# Editing a nanobody against the toxin RelE

How can a nanobody fit a surface that is acidic, oily and basic within a short span? This site on the bacterial addiction module toxin RelE combines a glutamate-rich helix, exposed hydrophobic side chains, a strand with backbone available for hydrogen bonding, and a loop rich in glycines and basic residues.

Target: MKRMQTVAETPTFARQVEKLLDEESKQELIEFLAENPLAGDEIPETGGVRKLRFAVPGRGKRGGARVIYYYLDDEIPLYALLIYPKNAKTDLTSDEKKAVRKLVRQLKEERKARK

Starting nanobody: QVQLVESGGGSVQAGGSLRLSCAASGNISSLYGMGWFRQAPGKEREGVAALSFITGRTYYADSVKGRFTVSLDNAKNTVYLQMNSLKPEDTALYYCAATGWYFRSLRRIEDAFDYWGQGTQVTVSA

In silico complex, binder last:
Amino acid sequence: MKRMQTVAETPTFARQVEKLLDEESKQELIEFLAENPLAGDEIPETGGVRKLRFAVPGRGKRGGARVIYYYLDDEIPLYALLIYPKNAKTDLTSDEKKAVRKLVRQLKEERKARK
Amino acid sequence: QVQLVESGGGSVQAGGSLRLSCAASGNISSLYGMGWFRQAPGKEREGVAALSFITGRTYYADSVKGRFTVSLDNAKNTVYLQMNSLKPEDTALYYCAATGWYFRSLRRIEDAFDYWGQGTQVTVSA
């Protein structure tokens, strides 16, 4: 019996992933996250945001993608937040960290309001 | 900060067998997988076999499927490539490689492998 976490995409992630991955690679990524929500490394000071290194087949500058996602528990979806190519940057910018922390706070408040 | 040391290469007649070993040391907890690539003279390096530490899945090039087996000894941090029914076209320099990136295919994935051994020669005589 496989554990399959529900995966939700932010509008930002949805736009970014269309530019970087074909349909098959995107499906593989979503399935991987659903099966392995804890695989990514936690990003310090973000309240549960994780970074996954996902290899993308092919030569040259697009050897892989970094996926930023939030996973708290099984009561809310795993949120795919950002995706960017291996060669773009190693870490989130200060603005991106700020936006991600704001979103995480909103998701935690929504979870507390349930039930 | 990962070091890879291959061994087990050599010369063998067609139909024979060899077993390659790759011992990993250093910051091995950061690895998502290990595998084997090979390069024959005048040709591009190609993926041969690999094992994902995340999923436990093994991957093989079509040309070696059914003849080669990749396996891991966790206690020794060593990956093996058992090569059976060897053919002259298997002659190549074989490299152990390791990656901190999740992969689901051997095709055109070499750029994801950041750590490489020195290579060990395998020669198969007709």

Nothing here is measured in a lab: every structure and outcome is computed. Numbering runs sequentially along each chain and follows no antibody scheme. Each variant is made from, and compared with, the best design so far, called the incumbent. Edited positions belong to the binder and lie in its CDR3 loop unless noted.

## p.Trp101Val/p.Ala112Pro

Does p.Trp101Val/p.Ala112Pro strengthen, weaken or preserve binding? It weakens it greatly, by this estimate.

Trp101 lies against the target's Arg53, Phe54, Ala55, Gly64, Ala65, Arg66 and Lys86, while Ala112 only grazes Ala55 and Gly63. The variant cannot be placed reliably. Valine probably covers too little surface, but proline may also distort the loop.

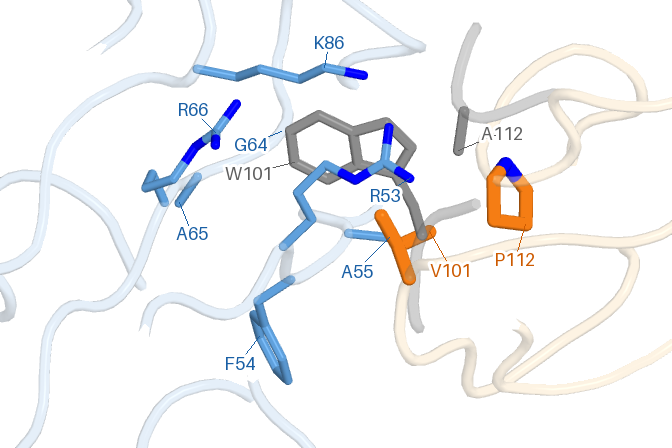
The p.Trp101Val/p.Ala112Pro edits near target Arg53, Phe54 and Lys86, with old side chains gray, new ones orange and target residues blue. Throughout, dashed lines are the polar contacts of just the one model drawn; the text follows the consensus of the predictions, so the two can differ.

## p.Phe103Ser/p.Arg104Ser

If p.Phe103Ser/p.Arg104Ser were the only difference from the incumbent, would binding stay the same? No, it is predicted to decrease.

Arg104 forms a salt bridge with the target's Glu28, and Phe103 just brushes Ala55. The variant's position is uncertain. Losing the charge pair is a plausible cause, though Phe103 could also support the loop's shape.

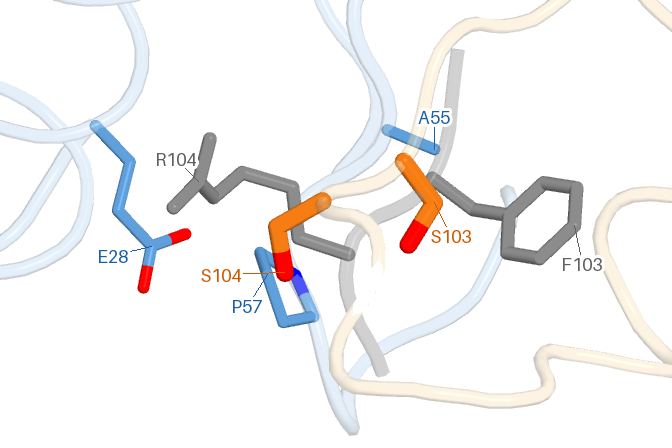
The p.Phe103Ser/p.Arg104Ser edits beside target Glu28, Ala55 and Pro57.

## p.Tyr102Asp

What is the verdict on p.Tyr102Asp? Strongly unfavorable: much weaker predicted binding.

Tyr102 rests its ring on the target's Phe32 and Phe54, and its backbone hydrogen-bonds to that of Arg53 and Ala55. With aspartate, no dependable arrangement emerges. A small, charged side chain is probably costly to bury against two phenylalanines.

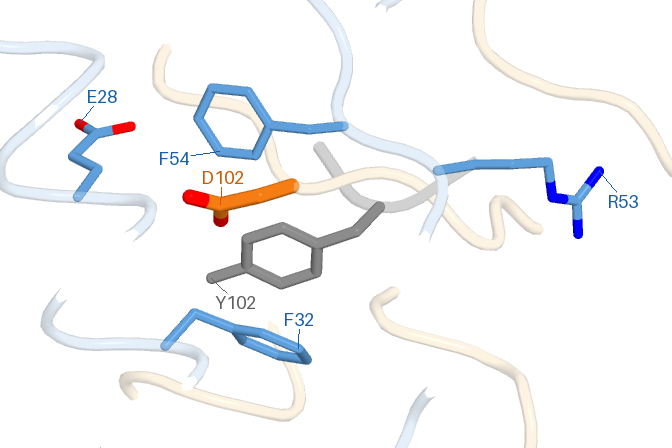
The p.Tyr102Asp edit with target Glu28, Phe32, Arg53 and Phe54.

## p.Asp114Gln

Is p.Asp114Gln likely to strengthen, weaken or preserve binding? The estimate is that it weakens it.

Asp114 pairs with the target's Lys86. Glutamine can hydrogen-bond but has no charge for a salt bridge, which may explain the decline. The modelled complex is too uncertain to show what it does instead.

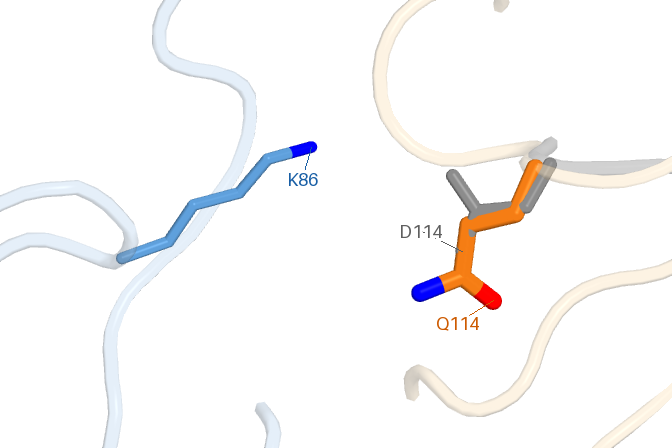
The p.Asp114Gln edit next to target Lys86.

## p.Ile54Ser/p.Tyr102Asp

Would binding hold steady with p.Ile54Ser/p.Tyr102Asp? No, it is expected to fall sharply.

The binder's Ile54, in CDR2, only skims the target's Phe32, whereas Tyr102 lies against both Phe32 and Phe54. No trustworthy placement results. Since p.Tyr102Asp already causes a large predicted loss alone, this variant says little about serine at 54.

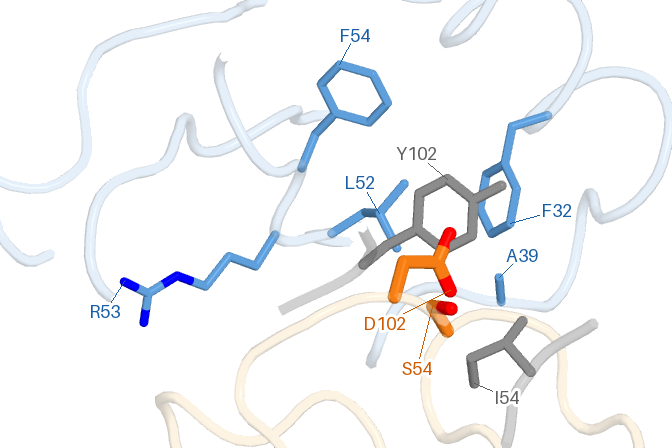
The p.Ile54Ser/p.Tyr102Asp edits around target Phe32, Ala39, Leu52 and Phe54.

## p.Arg108Tyr

How does p.Arg108Tyr fare? Unfavorably: predicted binding is weaker.

Arg108 sits against the target's Gly58, and their backbones share a hydrogen bond. Tyrosine could in principle keep that bond, so the contacts do not fully explain the loss, and the variant's geometry is unresolved. A rigid ring may suit this loop less well than a flexible chain.

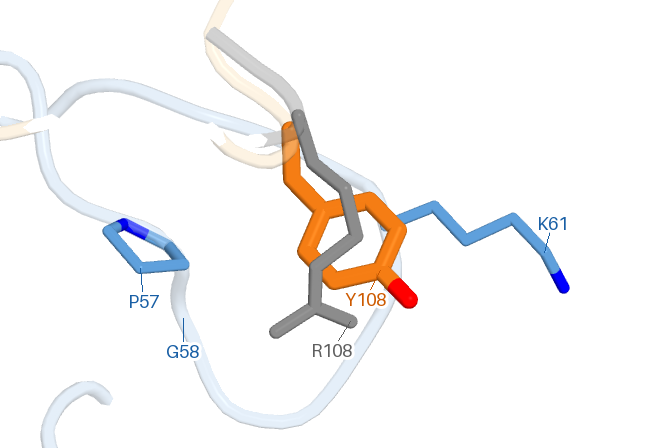
The p.Arg108Tyr edit beside target Pro57, Gly58 and Lys61.

## p.Arg107Lys/p.Arg108Ile

Should we expect p.Arg107Lys/p.Arg108Ile to strengthen, weaken or preserve binding? To weaken it, by this estimate.

Arg107 has only slight contact with the target's Pro57, and Arg108 holds Gly58. The variant finds no convincing fit. Isoleucine, like tyrosine, removes a flexible, charged chain at 108, but the lysine edit may share responsibility.

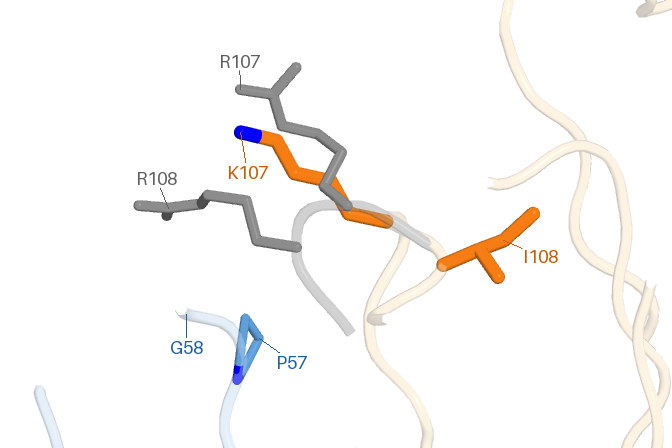
The p.Arg107Lys/p.Arg108Ile edits laid onto the earlier design's pose, near target Pro57 and Gly58.

## p.Tyr102Phe/p.Ala112Phe

If p.Tyr102Phe/p.Ala112Phe were the only difference, would binding remain the same? No, it is predicted to increase greatly, and this variant becomes the incumbent.

Phe102 keeps tyrosine's backbone bonds and its contacts with the target's Phe32 and Phe54, and adds Ala39 and Leu52. Dropping the hydroxyl may let the ring settle further into this hydrophobic patch. Where Ala112 grazed two target residues, Phe112 lies against Ala55, Val56, Gly63, Gly64 and Lys86.

The rest of CDR3 adjusts. Arg104 reaches the target's Glu31, Ser105 hydrogen-bonds to Glu28, and Arg107 meets Glu24. Meanwhile, Trp101 leaves Ala65 and Arg66, and Arg108 loses its backbone bond to Gly58. Neither edit is tried alone, so the credit belongs to the pair.

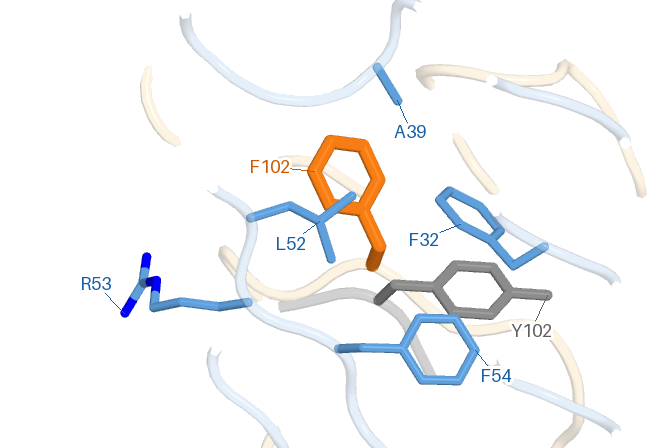
The p.Tyr102Phe edit among target Phe32, Ala39, Leu52, Arg53 and Phe54.

## p.Arg107Ser

What is the verdict on p.Arg107Ser? Very unfavorable: far weaker binding is predicted.

In the new incumbent, Arg107 forms salt bridges with the target's Glu24 and Glu28, hydrogen-bonds to Ser25 and rests on Pro57. Serine has neither the reach nor the charge to do this, which probably explains the loss. The variant has no reliable placement.

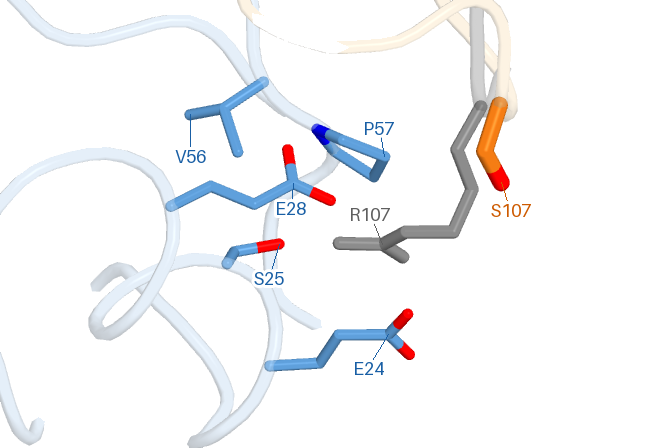
The p.Arg107Ser edit laid onto the earlier design's pose, with target Glu24, Ser25, Glu28 and Pro57.

## p.Phe112Tyr

Does p.Phe112Tyr strengthen, weaken or preserve binding? It weakens it substantially, by this estimate.

Tyr112 gives up the target's Gly63 and Lys86, meets Gly60 and Lys61, and hydrogen-bonds to the backbone of Val56, Gly60 and Gly64. The binder shifts. Arg104 gains bonds to Glu28 and the Ala55 backbone, and Arg108 regains its bond to Gly58. However, Phe102 loses Ala39 and Leu52, and Arg104 leaves Glu31. Accommodating the hydroxyl seems to cost packing that the new hydrogen bonds do not repay.

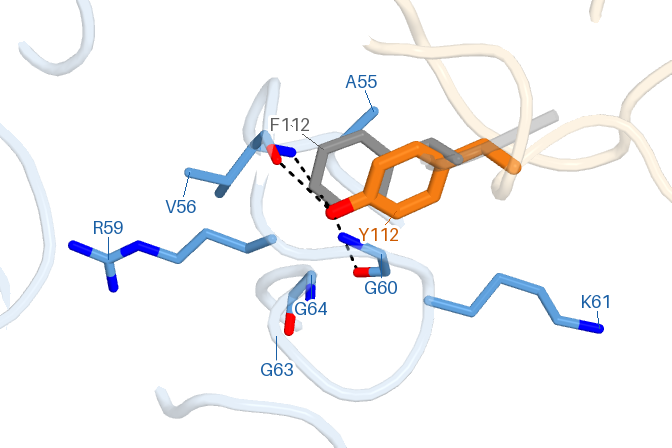
The p.Phe112Tyr edit beside target Ala55, Val56, Gly60, Lys61 and Gly64.

## p.Arg57Met/p.Gly100Asp

With p.Arg57Met/p.Gly100Asp as the only difference, would binding stay the same? Yes, it is predicted to stay about level, and the incumbent remains.

The binder's Arg57, in CDR2, forms a salt bridge with the target's Glu35, whereas methionine makes no lasting contact. Asp100 replaces glycine's backbone hydrogen bond to the target's Arg53 with a salt bridge. The loss and gain may cancel, or both may matter little.

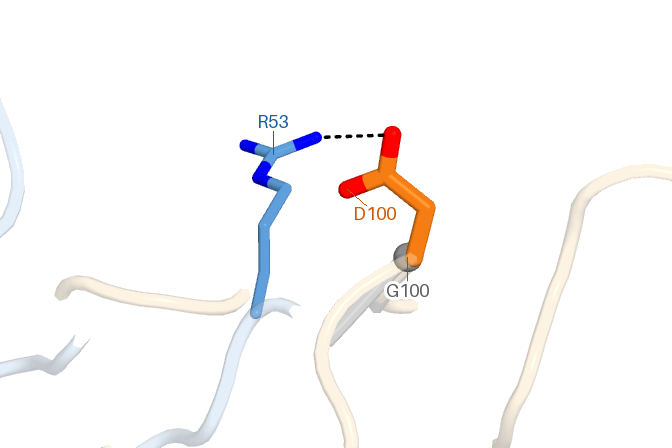
The p.Gly100Asp edit next to target Arg53.

## p.Asp111Tyr

How does p.Asp111Tyr come out? Very unfavorably: computed binding is much weaker.

In the incumbent, the backbone of Asp111 hydrogen-bonds to the target's Lys86. The tyrosine variant cannot be positioned with confidence. A backbone contact does not explain a side-chain preference, though the short aspartate may help shape this turn of CDR3.

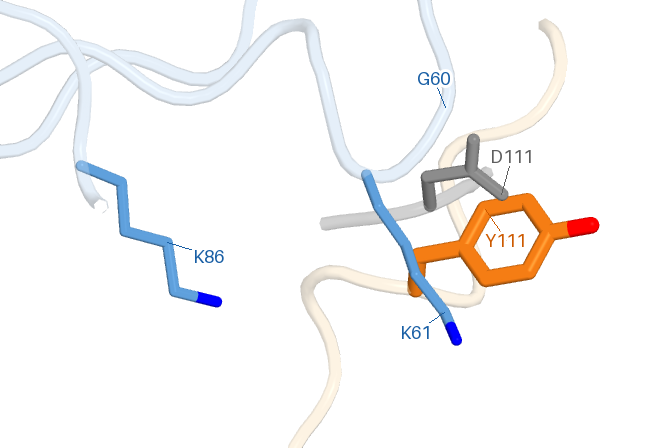
The p.Asp111Tyr edit near target Gly60, Lys61 and Lys86.

## p.Asp111Glu

Is p.Asp111Glu expected to strengthen, weaken or preserve binding? To weaken it greatly.

Glu111 loses the hydrogen bond to the target's Lys86 and only brushes that residue and Gly60. Along the target's helix, Arg104 loses Glu31, Ser105 its bond to Glu28, and Arg107 its packing against Glu24. Glutamate keeps the charge and adds just one methylene, so both edits at 111 suggest that aspartate's compact shape matters.

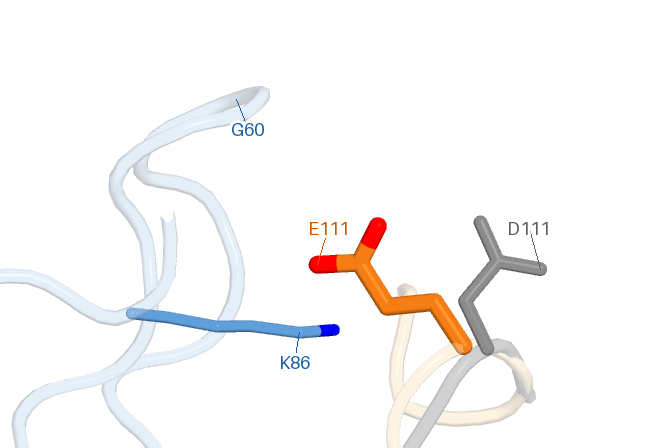
The p.Asp111Glu edit near target Gly60 and Lys86, with the old binder laid onto the new pose.

## p.Trp101Gln/p.Phe112Val

Would binding be unchanged by p.Trp101Gln/p.Phe112Val? No, it is predicted to drop steeply.

Both original rings touch the target's Ala55, Gly64 and Lys86. Trp101 also covers Arg53 and Phe54, and Phe112 covers Val56 and Gly63. The variant's arrangement is unresolved. Smaller side chains probably leave this surface poorly covered, but the two effects cannot be separated.

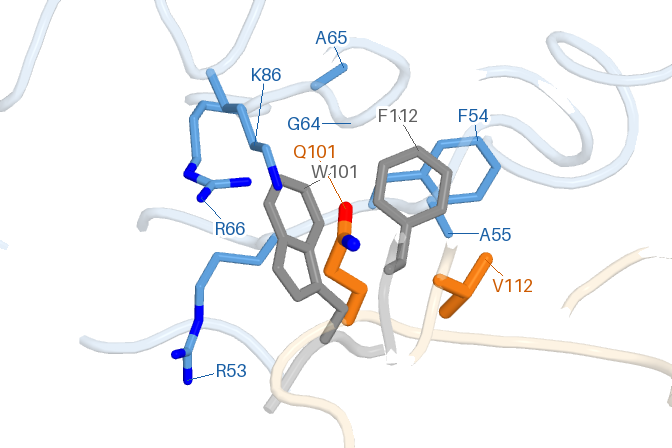
The p.Trp101Gln/p.Phe112Val edits with target Arg53, Phe54, Ala55, Gly64 and Lys86.

## p.Ile54Thr

What is the verdict on p.Ile54Thr? Favorable: predicted binding is stronger, and this variant becomes the incumbent.

In the preceding incumbent, the binder's Ile54 has no persistent target contact. Thr54 lightly touches the target's Phe32 and Asn36. A smaller, polar side chain may suit the edge of the interface, though such faint contacts do not account for the gain.

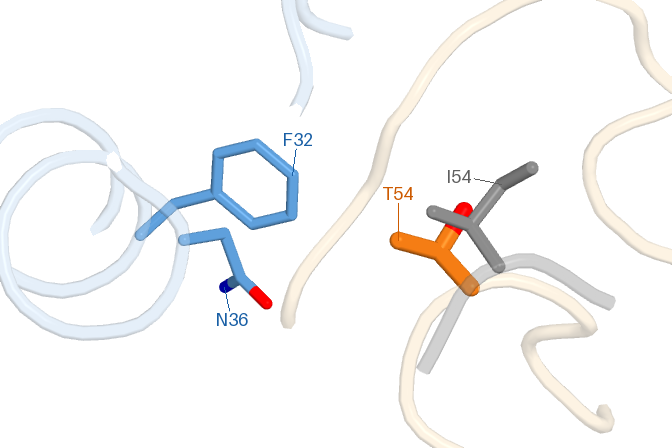
The p.Ile54Thr edit beside target Phe32 and Asn36.

## What this target wants from a binder

The best design overall carries p.Ile54Thr/p.Tyr102Phe/p.Ala112Phe. Its predicted binding is far stronger than the start's, with moderate confidence in the modelled interface.

Final nanobody: QVQLVESGGGSVQAGGSLRLSCAASGNISSLYGMGWFRQAPGKEREGVAALSFTTGRTYYADSVKGRFTVSLDNAKNTVYLQMNSLKPEDTALYYCAATGWFFRSLRRIEDFFDYWGQGTQVTVSA

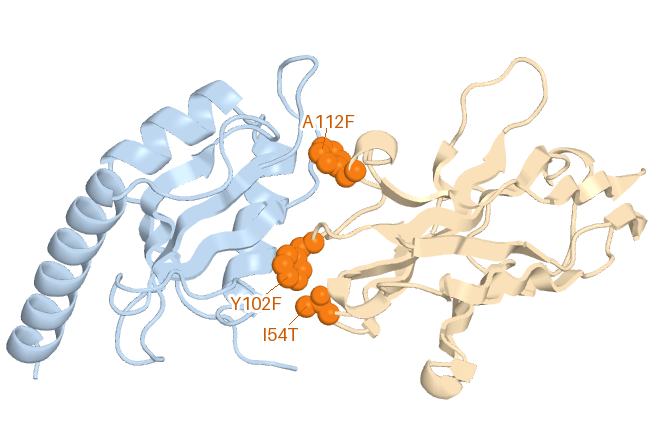
The whole final complex, with the target pale blue, the binder pale orange and side chains that differ from the start as orange spheres.

The predictions favor three aromatic rings in CDR3. Phe102 fills the patch formed by the target's Phe32, Ala39, Leu52 and Phe54, while its backbone pairs with Arg53 and Ala55. Trp101 and Phe112 cover the surface around the target's Ala55, Gly64 and Lys86, although Trp101 is only ever edited alongside position 112.

They also favor long, positive side chains facing the acidic helix. Arg107 pairs with the target's Glu24 and Glu28, and in this design Arg104 pairs with Glu31 and Glu35, supported by Ser105's hydrogen bond to Glu28. Around this core, they prefer aspartate at binder position 111 and threonine at 54. Results on the starting design also support keeping Arg108 and Asp114.

The predictions argue against aspartate at 102, serine at 107, a hydroxyl on the ring at 112 and larger side chains at 111. Extra polar contacts are not enough when they come at the expense of the rings' fit.